Computed substitutions in an antibody Fv against a DUF5666 domain-containing protein

The surface that the binder covers lies on a DUF5666 domain-containing protein from Corallococcus, and the sequence used may be one domain of it. The site is mostly strand, edged by loops, and mixes aromatic and aliphatic side chains with charged ones. The binder is an antibody Fv. All structures and outcomes below are computed, not measured. Residues are numbered sequentially along each chain as shown, not by an antibody scheme; H: marks the heavy chain and L: the light chain.

Target: MVDAIYTGMVYSVSSKEVVISDKGTHLPLEIGAGTRVLRDGKAISVTQLKEGEKVRAVVNLVGKSHTREIAVLTGAKARRAAGLR

Starting design: VH: DVQLQESGPSLVKPSQTLSLTCSVTGDSVSDQEWSWIRKFPGNRLEYMGYVDYDGDTDYNPSLKSRISITRDTSKNQYYLDLNSVTTEDTATYYCANLITGYWGQGTLVTVSA VL: DIVLTQSPATLSVTPGNSVSLSCRASQSVGKYLHWYQQKSHESPRLLIKYADKLRSGIPSRFSGSGSGTDFTLSINSVETEDFGMYFCQQSGKKVNTFGGGTKLEIK

Computed backbone of the complex, before any changes:
């Protein structure tokens, strides 16, 4: 199982795609039926993400890449819940 | 309700350092990427650089030897320093978040002897 | 650097008519092309992001299209409040660059 972890800011949002930006690089993330989006530990709709929100994304890289999770990182508590320091 | 406001001198002499402050309300400087952009006479816009949520910077190569962008997260501010200015640096300077599309009102800085 | 060429430089229109503004990039920028409006003595206002995503609060008469090198901002039924400068901006390649602008003015 090969997962990549990305941190960045939400750049654009649609029901099928979230683009995140980090260090001048854009990363389009495909949103599928299995993609979880979390704010404060609770599931939210992907369209509830706001541009500029800092997020952690978990992307499975086996075969065709797909996004497992996008978690909003706001404050130290949210970052710790997402597994970041 | 995010607001950005530029402040600093409106007149700077050649060879001096141009220093501007952007004060941010309604959002945290520590959580976002913050840019400086300038508009020259004749309506040409130039991206100058940013400071990001990690405190890392990226600068337009045309300015790299002269530019510094810094932040003070306790004051919720970020700053532009442009060294060794000439009259060609006369412009309206904007602070902005290019991810969210929020811009300050701009401040005209004239470089003149 | 990516050069963004906007045309026409000036576009005169009678309110109620529709217009299209062009932005052409010197290299592909994918969909990382954005449109701003700037009225006299105001800051730029982001209208369209990511080629075709209309910003919240922007009237639906504005729309964007294109990818790669050729992009269009369309305004259906121009209103008097729409007059001003329009700029495109790319973020697909370092460094971010802006177009030279199109002035939209009353005929």

In the starting model the heavy chain covers one side of the site. H:Ile99 packs against the target's Met9 and Tyr11, H:Gln32 hydrogen-bonds to the backbone of target Gly52, and H:Asp52, H:Asp54 and H:Asp56 form salt bridges with target Lys23. H:Asp52 and H:Asp54 also sit close to target Asp22, a like charge. The light chain surrounds target Tyr11 with L:Tyr32, L:His34 and L:Lys49. L:Ser91 hydrogen-bonds to target Tyr11 and His26, L:Tyr50 reaches target Glu17, and L:Lys49 and L:Arg55 pair with target Glu51. This design is the first baseline.

1. Trial 1 makes the substitutions H:Asp52→Trp/L:Tyr32→Ser. Their predicted binding is worse than that of the baseline, which stays in place. In CDR-H2, H:Asp52 has a salt bridge with target Lys23; H:Trp52 only packs against that lysine. In CDR-L1, L:Tyr32 packs on target Tyr11 and His26, while L:Ser32 keeps just a hydrogen bond to His26. The loss of charge pairing and of an aromatic surface probably both matter, but the trial cannot separate them.

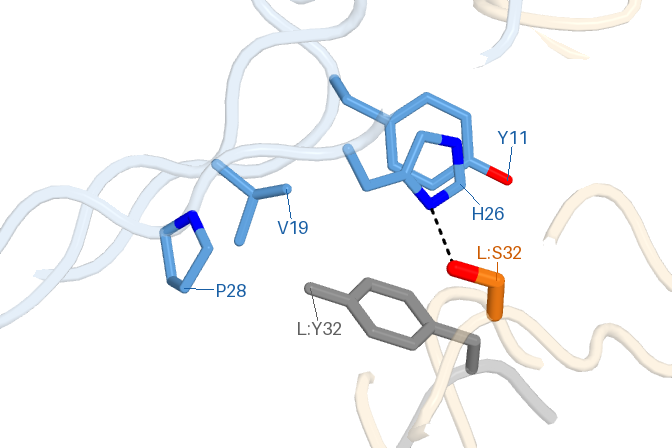
L:Tyr32→Ser, with the old side chain in gray, the new one in orange and the target's residues, including Tyr11 and His26, in blue. Only one of the repeated predictions is pictured each time, with dashes for its possible hydrogen bonds; the text goes by what most predictions agree on, which may be fewer bonds.

2. Trial 2 makes the substitutions H:Thr100→Ile/L:Tyr32→Phe. The pair is classed as affinity-enhancing by prediction, and both changes are carried into a new baseline. In CDR-H3, H:Thr100 makes only slight contact with target Glu51 and Gly52; H:Ile100 packs on Gly52. L:Phe32 still packs on target Tyr11 and His26 and adds Val19. Greater hydrophobic contact at both positions is a likely reason, though the share owed to each is unknown.

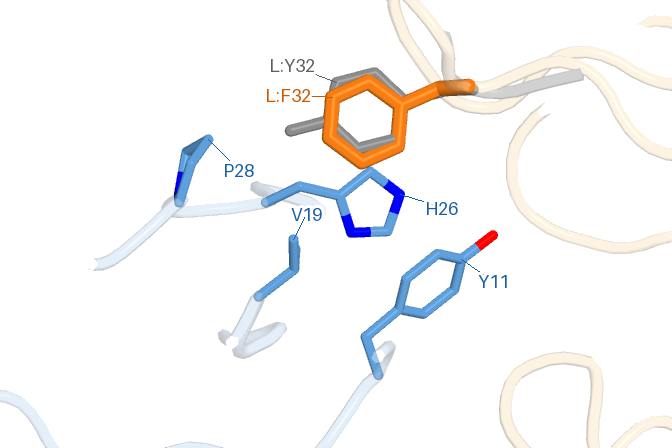
L:Tyr32→Phe beside the target's Tyr11, Val19 and His26.

3. Trial 3 makes the single substitution L:Ser91→Asp, in CDR-L3. As long as it is included, the binder is predicted to outbind the baseline, so it is carried forward. L:Ser91 hydrogen-bonds to target Tyr11 and His26 and packs on His26. L:Asp91 keeps the bond to Tyr11 and packs on that ring, and its backbone still bonds to His26. Several heavy-chain contacts with target Lys23 and Gly24 loosen at the same time. The acid's negative charge may suit the neighbourhood of a histidine, but the contacts alone do not settle this.

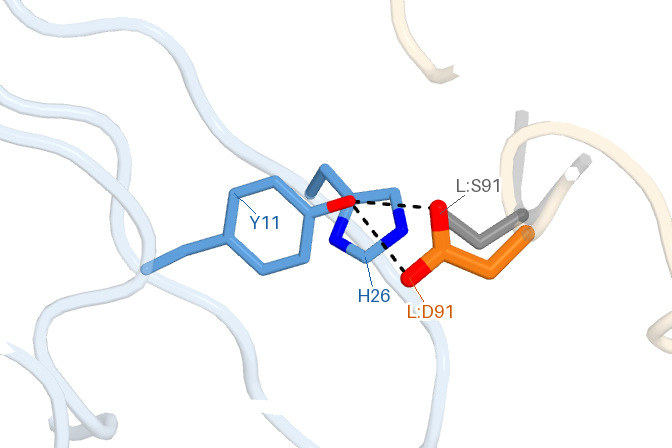
L:Ser91→Asp beside the target's Tyr11 and His26.

4. Trial 4 makes the substitutions H:Asp54→Leu/H:Ile100→Thr/L:Asp91→Gln/L:Gly92→Ala. For this set the model expects binding to fall, and the baseline stands. H:Asp54, in CDR-H2, gives up its salt bridge with target Lys23, and H:Leu54 packs on target Ala82 instead. H:Thr100 no longer packs on target Gly52. L:Gln91 keeps the listed contacts of L:Asp91, and L:Ala92, like the glycine, only grazes target His26. The lost charge pairing and hydrophobic contact are plausible causes, with no way to divide the blame.

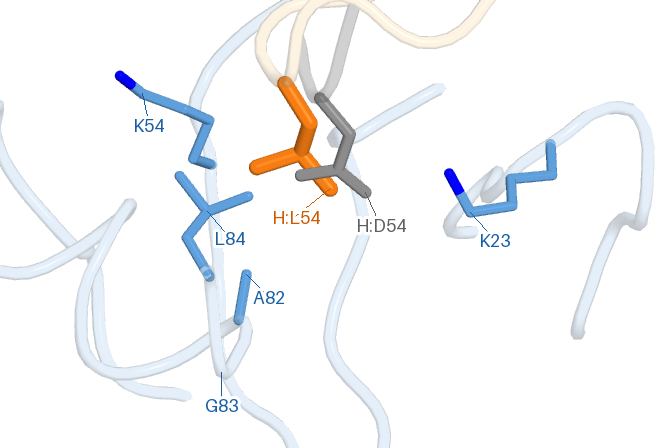
H:Asp54→Leu beside the target's Lys23, Lys54 and Ala82.

5. Trial 5 makes the substitutions H:Asp54→Glu/H:Asp56→Glu/H:Ile100→Ala/L:Arg55→Pro. With them applied, binding is presumably much reduced, and the baseline is kept. H:Glu54 retains the salt bridge with target Lys23, but H:Glu56 loses the one that H:Asp56 makes. H:Ala100 is too small to keep the packing on target Gly52. In CDR-L2, L:Pro55 cannot replace the salt bridge between L:Arg55 and target Glu51. H:Tyr53 gains contacts with target Thr7 and Gly8. The combined loss of charge pairs and packing probably outweighs that gain.

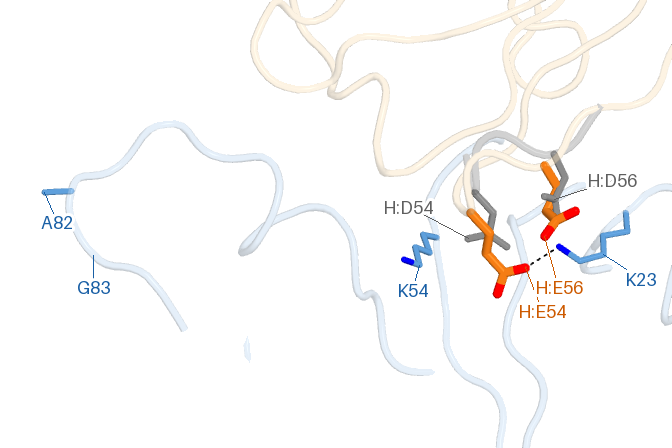
H:Asp54→Glu and H:Asp56→Glu beside the target's Lys23 and Lys54.

6. Trial 6 makes the single substitution L:Asp91→Pro. Its predicted binding is far worse than that of the baseline, which remains unchanged. L:Asp91 hydrogen-bonds to target Tyr11, packs on it and bonds to target His26 through its backbone; L:Pro91 keeps only the packing on Tyr11. H:Ile99 also stops packing on Tyr11, while H:Asp31 gains a salt bridge with target Arg79. Proline has neither a charge nor a polar side-chain group, which likely explains much of the loss.

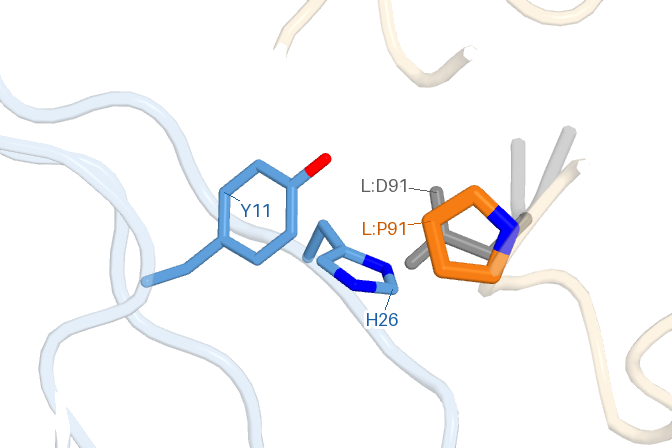
L:Asp91→Pro beside the target's Tyr11 and His26.

7. Trial 7 makes the substitutions H:Asp31→Glu/H:Asp56→Trp/H:Ile99→Leu/L:Val95→Asn. The set is classed as affinity-enhancing by prediction, and all four changes enter the new baseline. H:Trp56 exchanges the salt bridge with target Lys23 for packing against it. In CDR-H3, H:Leu99 keeps the contacts of H:Ile99 with target Met9 and Tyr11 and adds Glu51. H:Glu31, in CDR-H1, makes only slight contact, and L:Asn95 has no steady contact with the target. Broader packing at H:56 and H:99 is a reasonable explanation, but no single change can be credited.

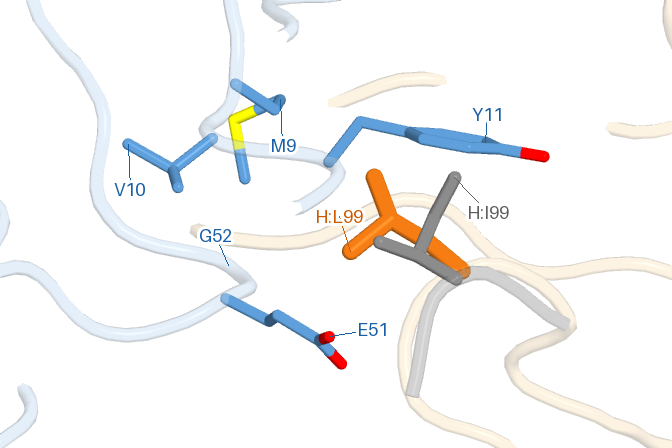
H:Ile99→Leu beside the target's Met9, Tyr11 and Glu51.

8. Trial 8 makes the substitutions H:Leu99→Trp/L:Lys94→Tyr. As long as they are included, the binder is predicted to underperform the baseline by a wide margin, so they are dropped. H:Trp99 packs on target Met9, Val10, Tyr11 and Ser21, but loses Glu51, and H:Ile100 beside it no longer packs on target Gly52. Position L:94 has no steady contact with the target before or after. Tryptophan may simply be too large here, since its added contacts come with the loss of neighbouring ones.

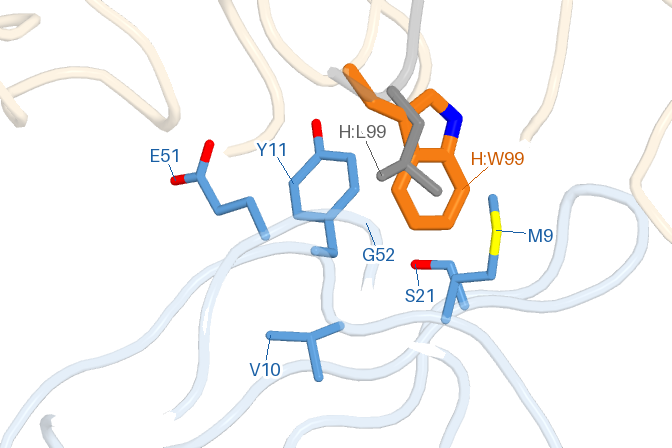
H:Leu99→Trp beside the target's Met9, Val10, Tyr11 and Ser21.

9. Trial 9 makes the substitutions H:Asp52→Glu/H:Leu99→Glu. For the pair the model expects binding to fall sharply, and the baseline holds. In the baseline, H:Asp52 pairs with target Lys23 and H:Leu99 packs on target Met9, Tyr11 and Glu51. The variant's binding pose is not predicted reliably, so its new contacts cannot be read. A plausible reason is that H:Glu99 puts a negative charge in a hydrophobic contact and near the target's own Glu51; the effect of H:Glu52 remains unresolved.

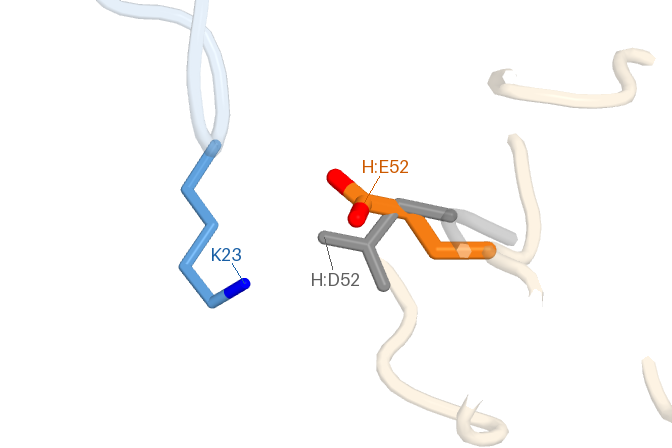
H:Asp52→Glu beside the target's Lys23, with the variant laid onto the earlier design's pose.

10. Trial 10 makes the substitutions L:Tyr50→Phe/L:Asp91→Pro. With both applied, binding is presumably much reduced, and neither is kept. L:Tyr50, in CDR-L2, packs on target Tyr11, Ser12 and Val19 and hydrogen-bonds to target Glu17; L:Phe50 loses that bond and the contact with Val19. L:Pro91 loses both hydrogen bonds of L:Asp91, and L:Phe32, L:His34 and L:Lys49 all stop packing on target Tyr11. Proline at L:91 is already predicted to be very costly alone, so the separate cost of L:Phe50 is unclear.

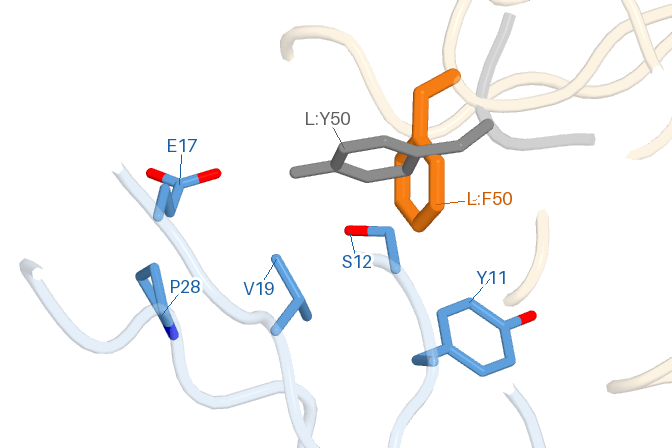
L:Tyr50→Phe beside the target's Tyr11, Ser12, Glu17 and Val19.

11. Trial 11 makes the substitutions H:Ser28→Asn/H:Glu33→Gln, both in CDR-H1. Their predicted binding is about equal to that of the baseline, which is retained. H:28 has no steady contact with the target in either form, and H:33 only grazes target Met9 in both. Nearby, H:Asp52 trades its salt bridge with target Lys23 for a hydrogen bond to that residue's backbone, and H:Leu99 loses its packing on Met9. The slight direct contact at both substituted positions fits the small effect.

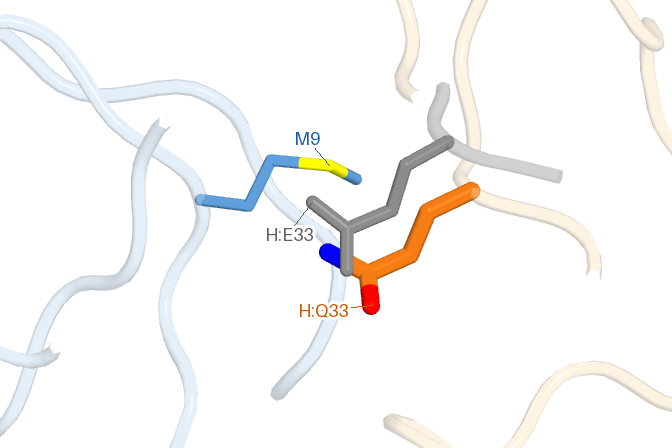
H:Glu33→Gln beside the target's Met9.

12. Trial 12 makes the substitutions H:Glu31→Ser/H:Leu99→Ile/L:Phe32→Tyr/L:Asp91→Ser. The set is classed as affinity-reducing by prediction, and the baseline stays. H:Ile99 loses contact with target Glu51, and L:Ser91 loses the packing on target Tyr11 while keeping its hydrogen bonds. H:Ser31 and L:Tyr32 keep the listed contacts of the residues they replace. The reduced packing and the missing acid at L:91 are likely contributors, but the four effects cannot be told apart.

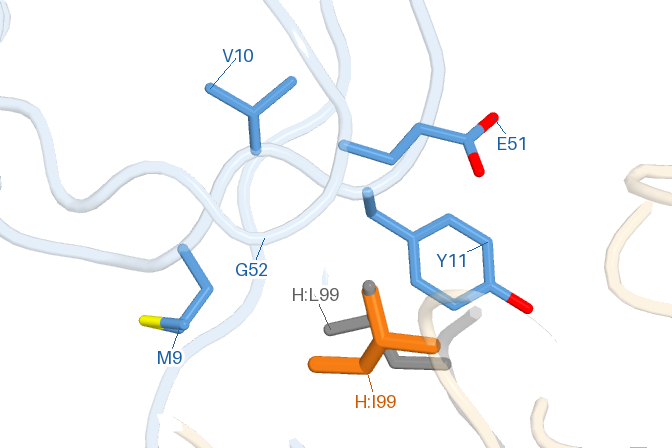
H:Leu99→Ile beside the target's Met9, Tyr11 and Glu51.

13. Trial 13 makes the single substitution H:Tyr50→Thr, in CDR-H2. As long as it is included, the binder is predicted to track the baseline closely, and the baseline is not replaced. H:Tyr50 hydrogen-bonds to the backbone of target Gly24; H:Thr50 has no steady contact with the target. The shorter side chain explains the lost bond, and the even result suggests that this bond contributes little.

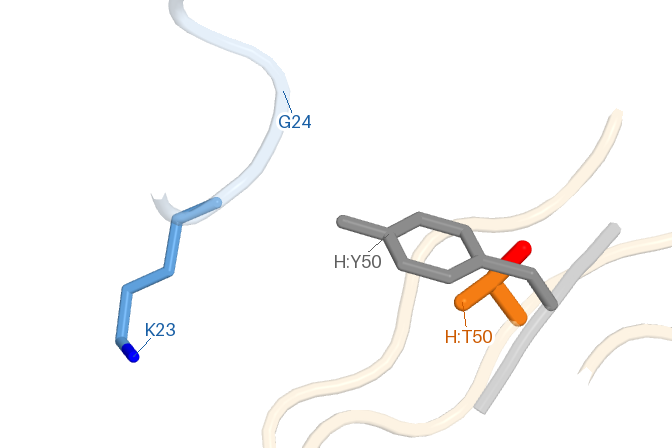
H:Tyr50→Thr beside the target's Lys23 and Gly24.

14. Trial 14 makes the single substitution H:Trp56→Phe, also in CDR-H2. For it the model expects binding to hold, and H:Trp56 remains in the baseline. Both side chains pack on target Lys23. An aromatic face against the lysine is probably what counts here, with the larger ring system of tryptophan giving no clear advantage.

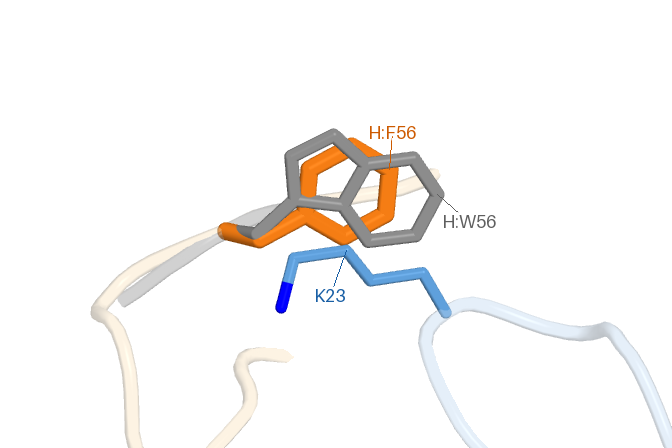
H:Trp56→Phe beside the target's Lys23.

15. Trial 15 makes the single substitution H:Asp52→Tyr. With it applied, binding is presumably maintained, and the baseline is unchanged. H:Asp52 has a salt bridge with target Lys23 but sits near the like charge of target Asp22. H:Tyr52 packs on target Met9, Asp22 and Lys23 and hydrogen-bonds to Asp22 and to the backbone of target Ser21. H:Tyr53 loses its own bond to Asp22. The new packing and polar contacts seem to offset the lost salt bridge.

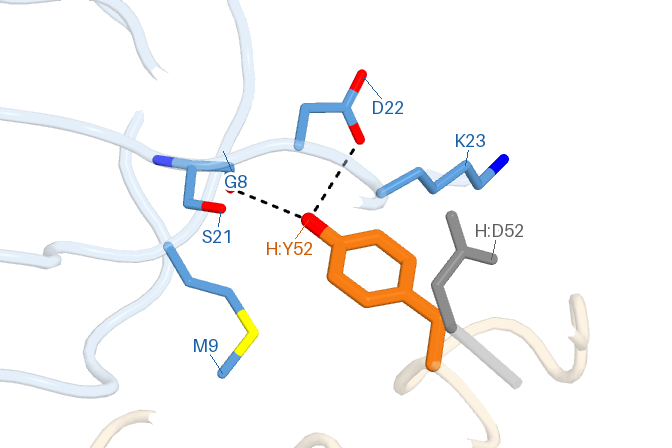
H:Asp52→Tyr beside the target's Met9, Ser21, Asp22 and Lys23.

16. Trial 16 makes the substitutions H:Gln32→Trp/H:Asp52→Gln. Their predicted binding is worse than that of the baseline, which stays. H:Gln32, in CDR-H1, packs on target Gly52 and hydrogen-bonds to its backbone; H:Trp32 packs on Glu51 and Gly52 without that bond. H:Gln52 gives up the salt bridge with target Lys23, but gains hydrogen bonds to Asp22 and to the backbone of Lys23. H:Ile100 loses its packing on Gly52. The bulk of H:Trp32 may disturb this neighbour, though the trial does not isolate it.

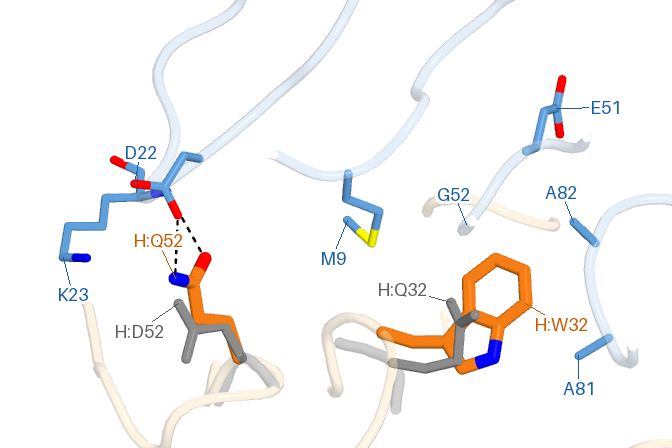
H:Gln32→Trp and H:Asp52→Gln beside the target's Asp22, Lys23, Glu51 and Gly52.

17. Trial 17 makes the single substitution H:Asp27→Gln, in CDR-H1. It is classed as affinity-neutral by prediction, and the baseline keeps H:Asp27. Neither side chain has a steady contact with the target, so removing the charge at this position has little to act on.

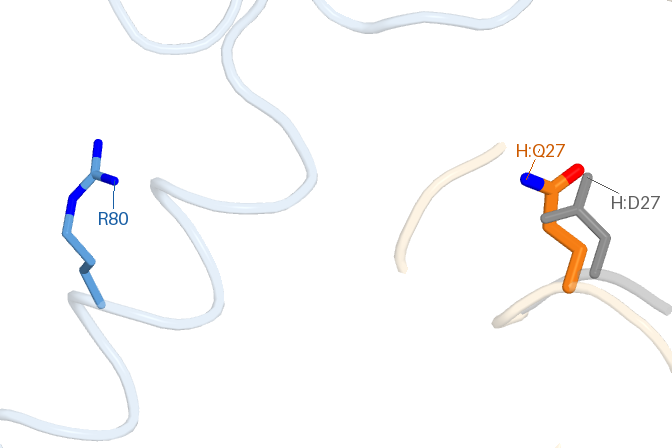
H:Asp27→Gln beside the target's Arg80.

18. Trial 18 makes the substitutions H:Asp27→Glu/H:Glu33→Tyr. As long as they are included, the binder is predicted to run level with the baseline, which is kept. H:Glu27 still has no steady contact with the target. H:Tyr33 packs on target Met9 and hydrogen-bonds to the backbone of target Lys23, where H:Glu33 only grazes Met9. H:Asp54 again lies close to the like charge of target Asp22, which may offset some of the gain.

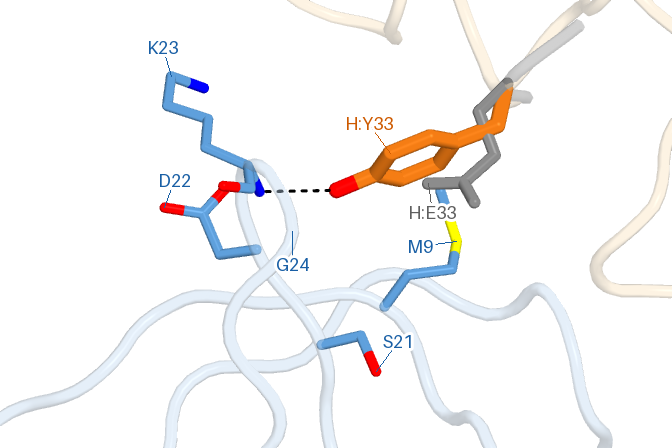
H:Glu33→Tyr beside the target's Met9, Asp22 and Lys23.

The best design overall is the baseline set in trial 7. It combines H:Asp31→Glu, H:Asp56→Trp, H:Ile99→Leu, H:Thr100→Ile, L:Tyr32→Phe, L:Ser91→Asp and L:Val95→Asn. Its predicted binding is far better than that of the starting design, and its interface is modelled with confidence.

Final design: VH: DVQLQESGPSLVKPSQTLSLTCSVTGDSVSEQEWSWIRKFPGNRLEYMGYVDYDGWTDYNPSLKSRISITRDTSKNQYYLDLNSVTTEDTATYYCANLLIGYWGQGTLVTVSA VL: DIVLTQSPATLSVTPGNSVSLSCRASQSVGKFLHWYQQKSHESPRLLIKYADKLRSGIPSRFSGSGSGTDFTLSINSVETEDFGMYFCQQDGKKNNTFGGGTKLEIK

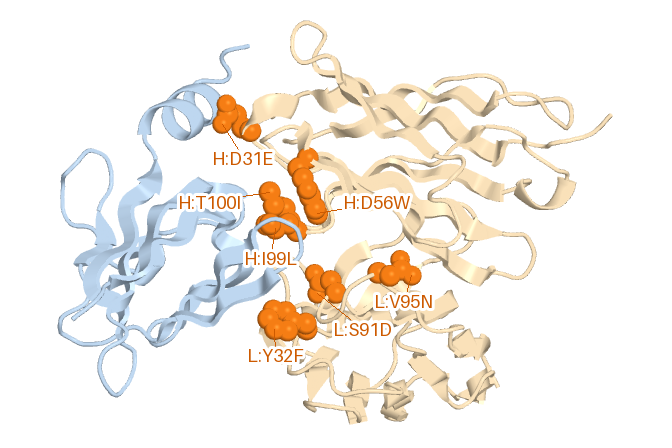
The whole final complex, with the target in pale blue, the binder in pale orange and the side chains that differ from the start as orange spheres.

What this target wants from a binder

The predictions favor a light chain that encloses target Tyr11 and His26. L:91 gives the clearest lesson: aspartate improves on serine alone, and proline is very costly alone. Glutamine and serine appear there only in weaker combinations. At L:32 an aromatic residue is favored, with phenylalanine in the best design; serine and tyrosine occur in losing sets, so their own costs are uncertain. L:Tyr50 and L:Arg55 are worth keeping for their contacts with target Glu17 and Glu51, although their replacements are tested only alongside other changes.

On the heavy chain, the predictions favor a mid-sized hydrophobic residue at H:99, against target Met9 and Tyr11. Leucine is in the best design, while tryptophan and glutamate appear in sets that fall far behind. Isoleucine at H:100, packing on target Gly52, is likewise preferred over threonine or alanine, again only in combinations. Near target Lys23, H:56 accepts either tryptophan or phenylalanine. H:52 accepts aspartate or tyrosine, while its tryptophan, glutamate and glutamine variants all come in losing pairs. Aspartate at H:54 is the safer choice, with the same doubt.

H:27, H:33 and H:50 tolerate change with little predicted effect, so they offer freedom more than gain. The main things to avoid are proline at L:91 and, less certainly, a bulky or charged side chain at H:99 and the loss of several Lys23 or Glu51 charge pairs at once.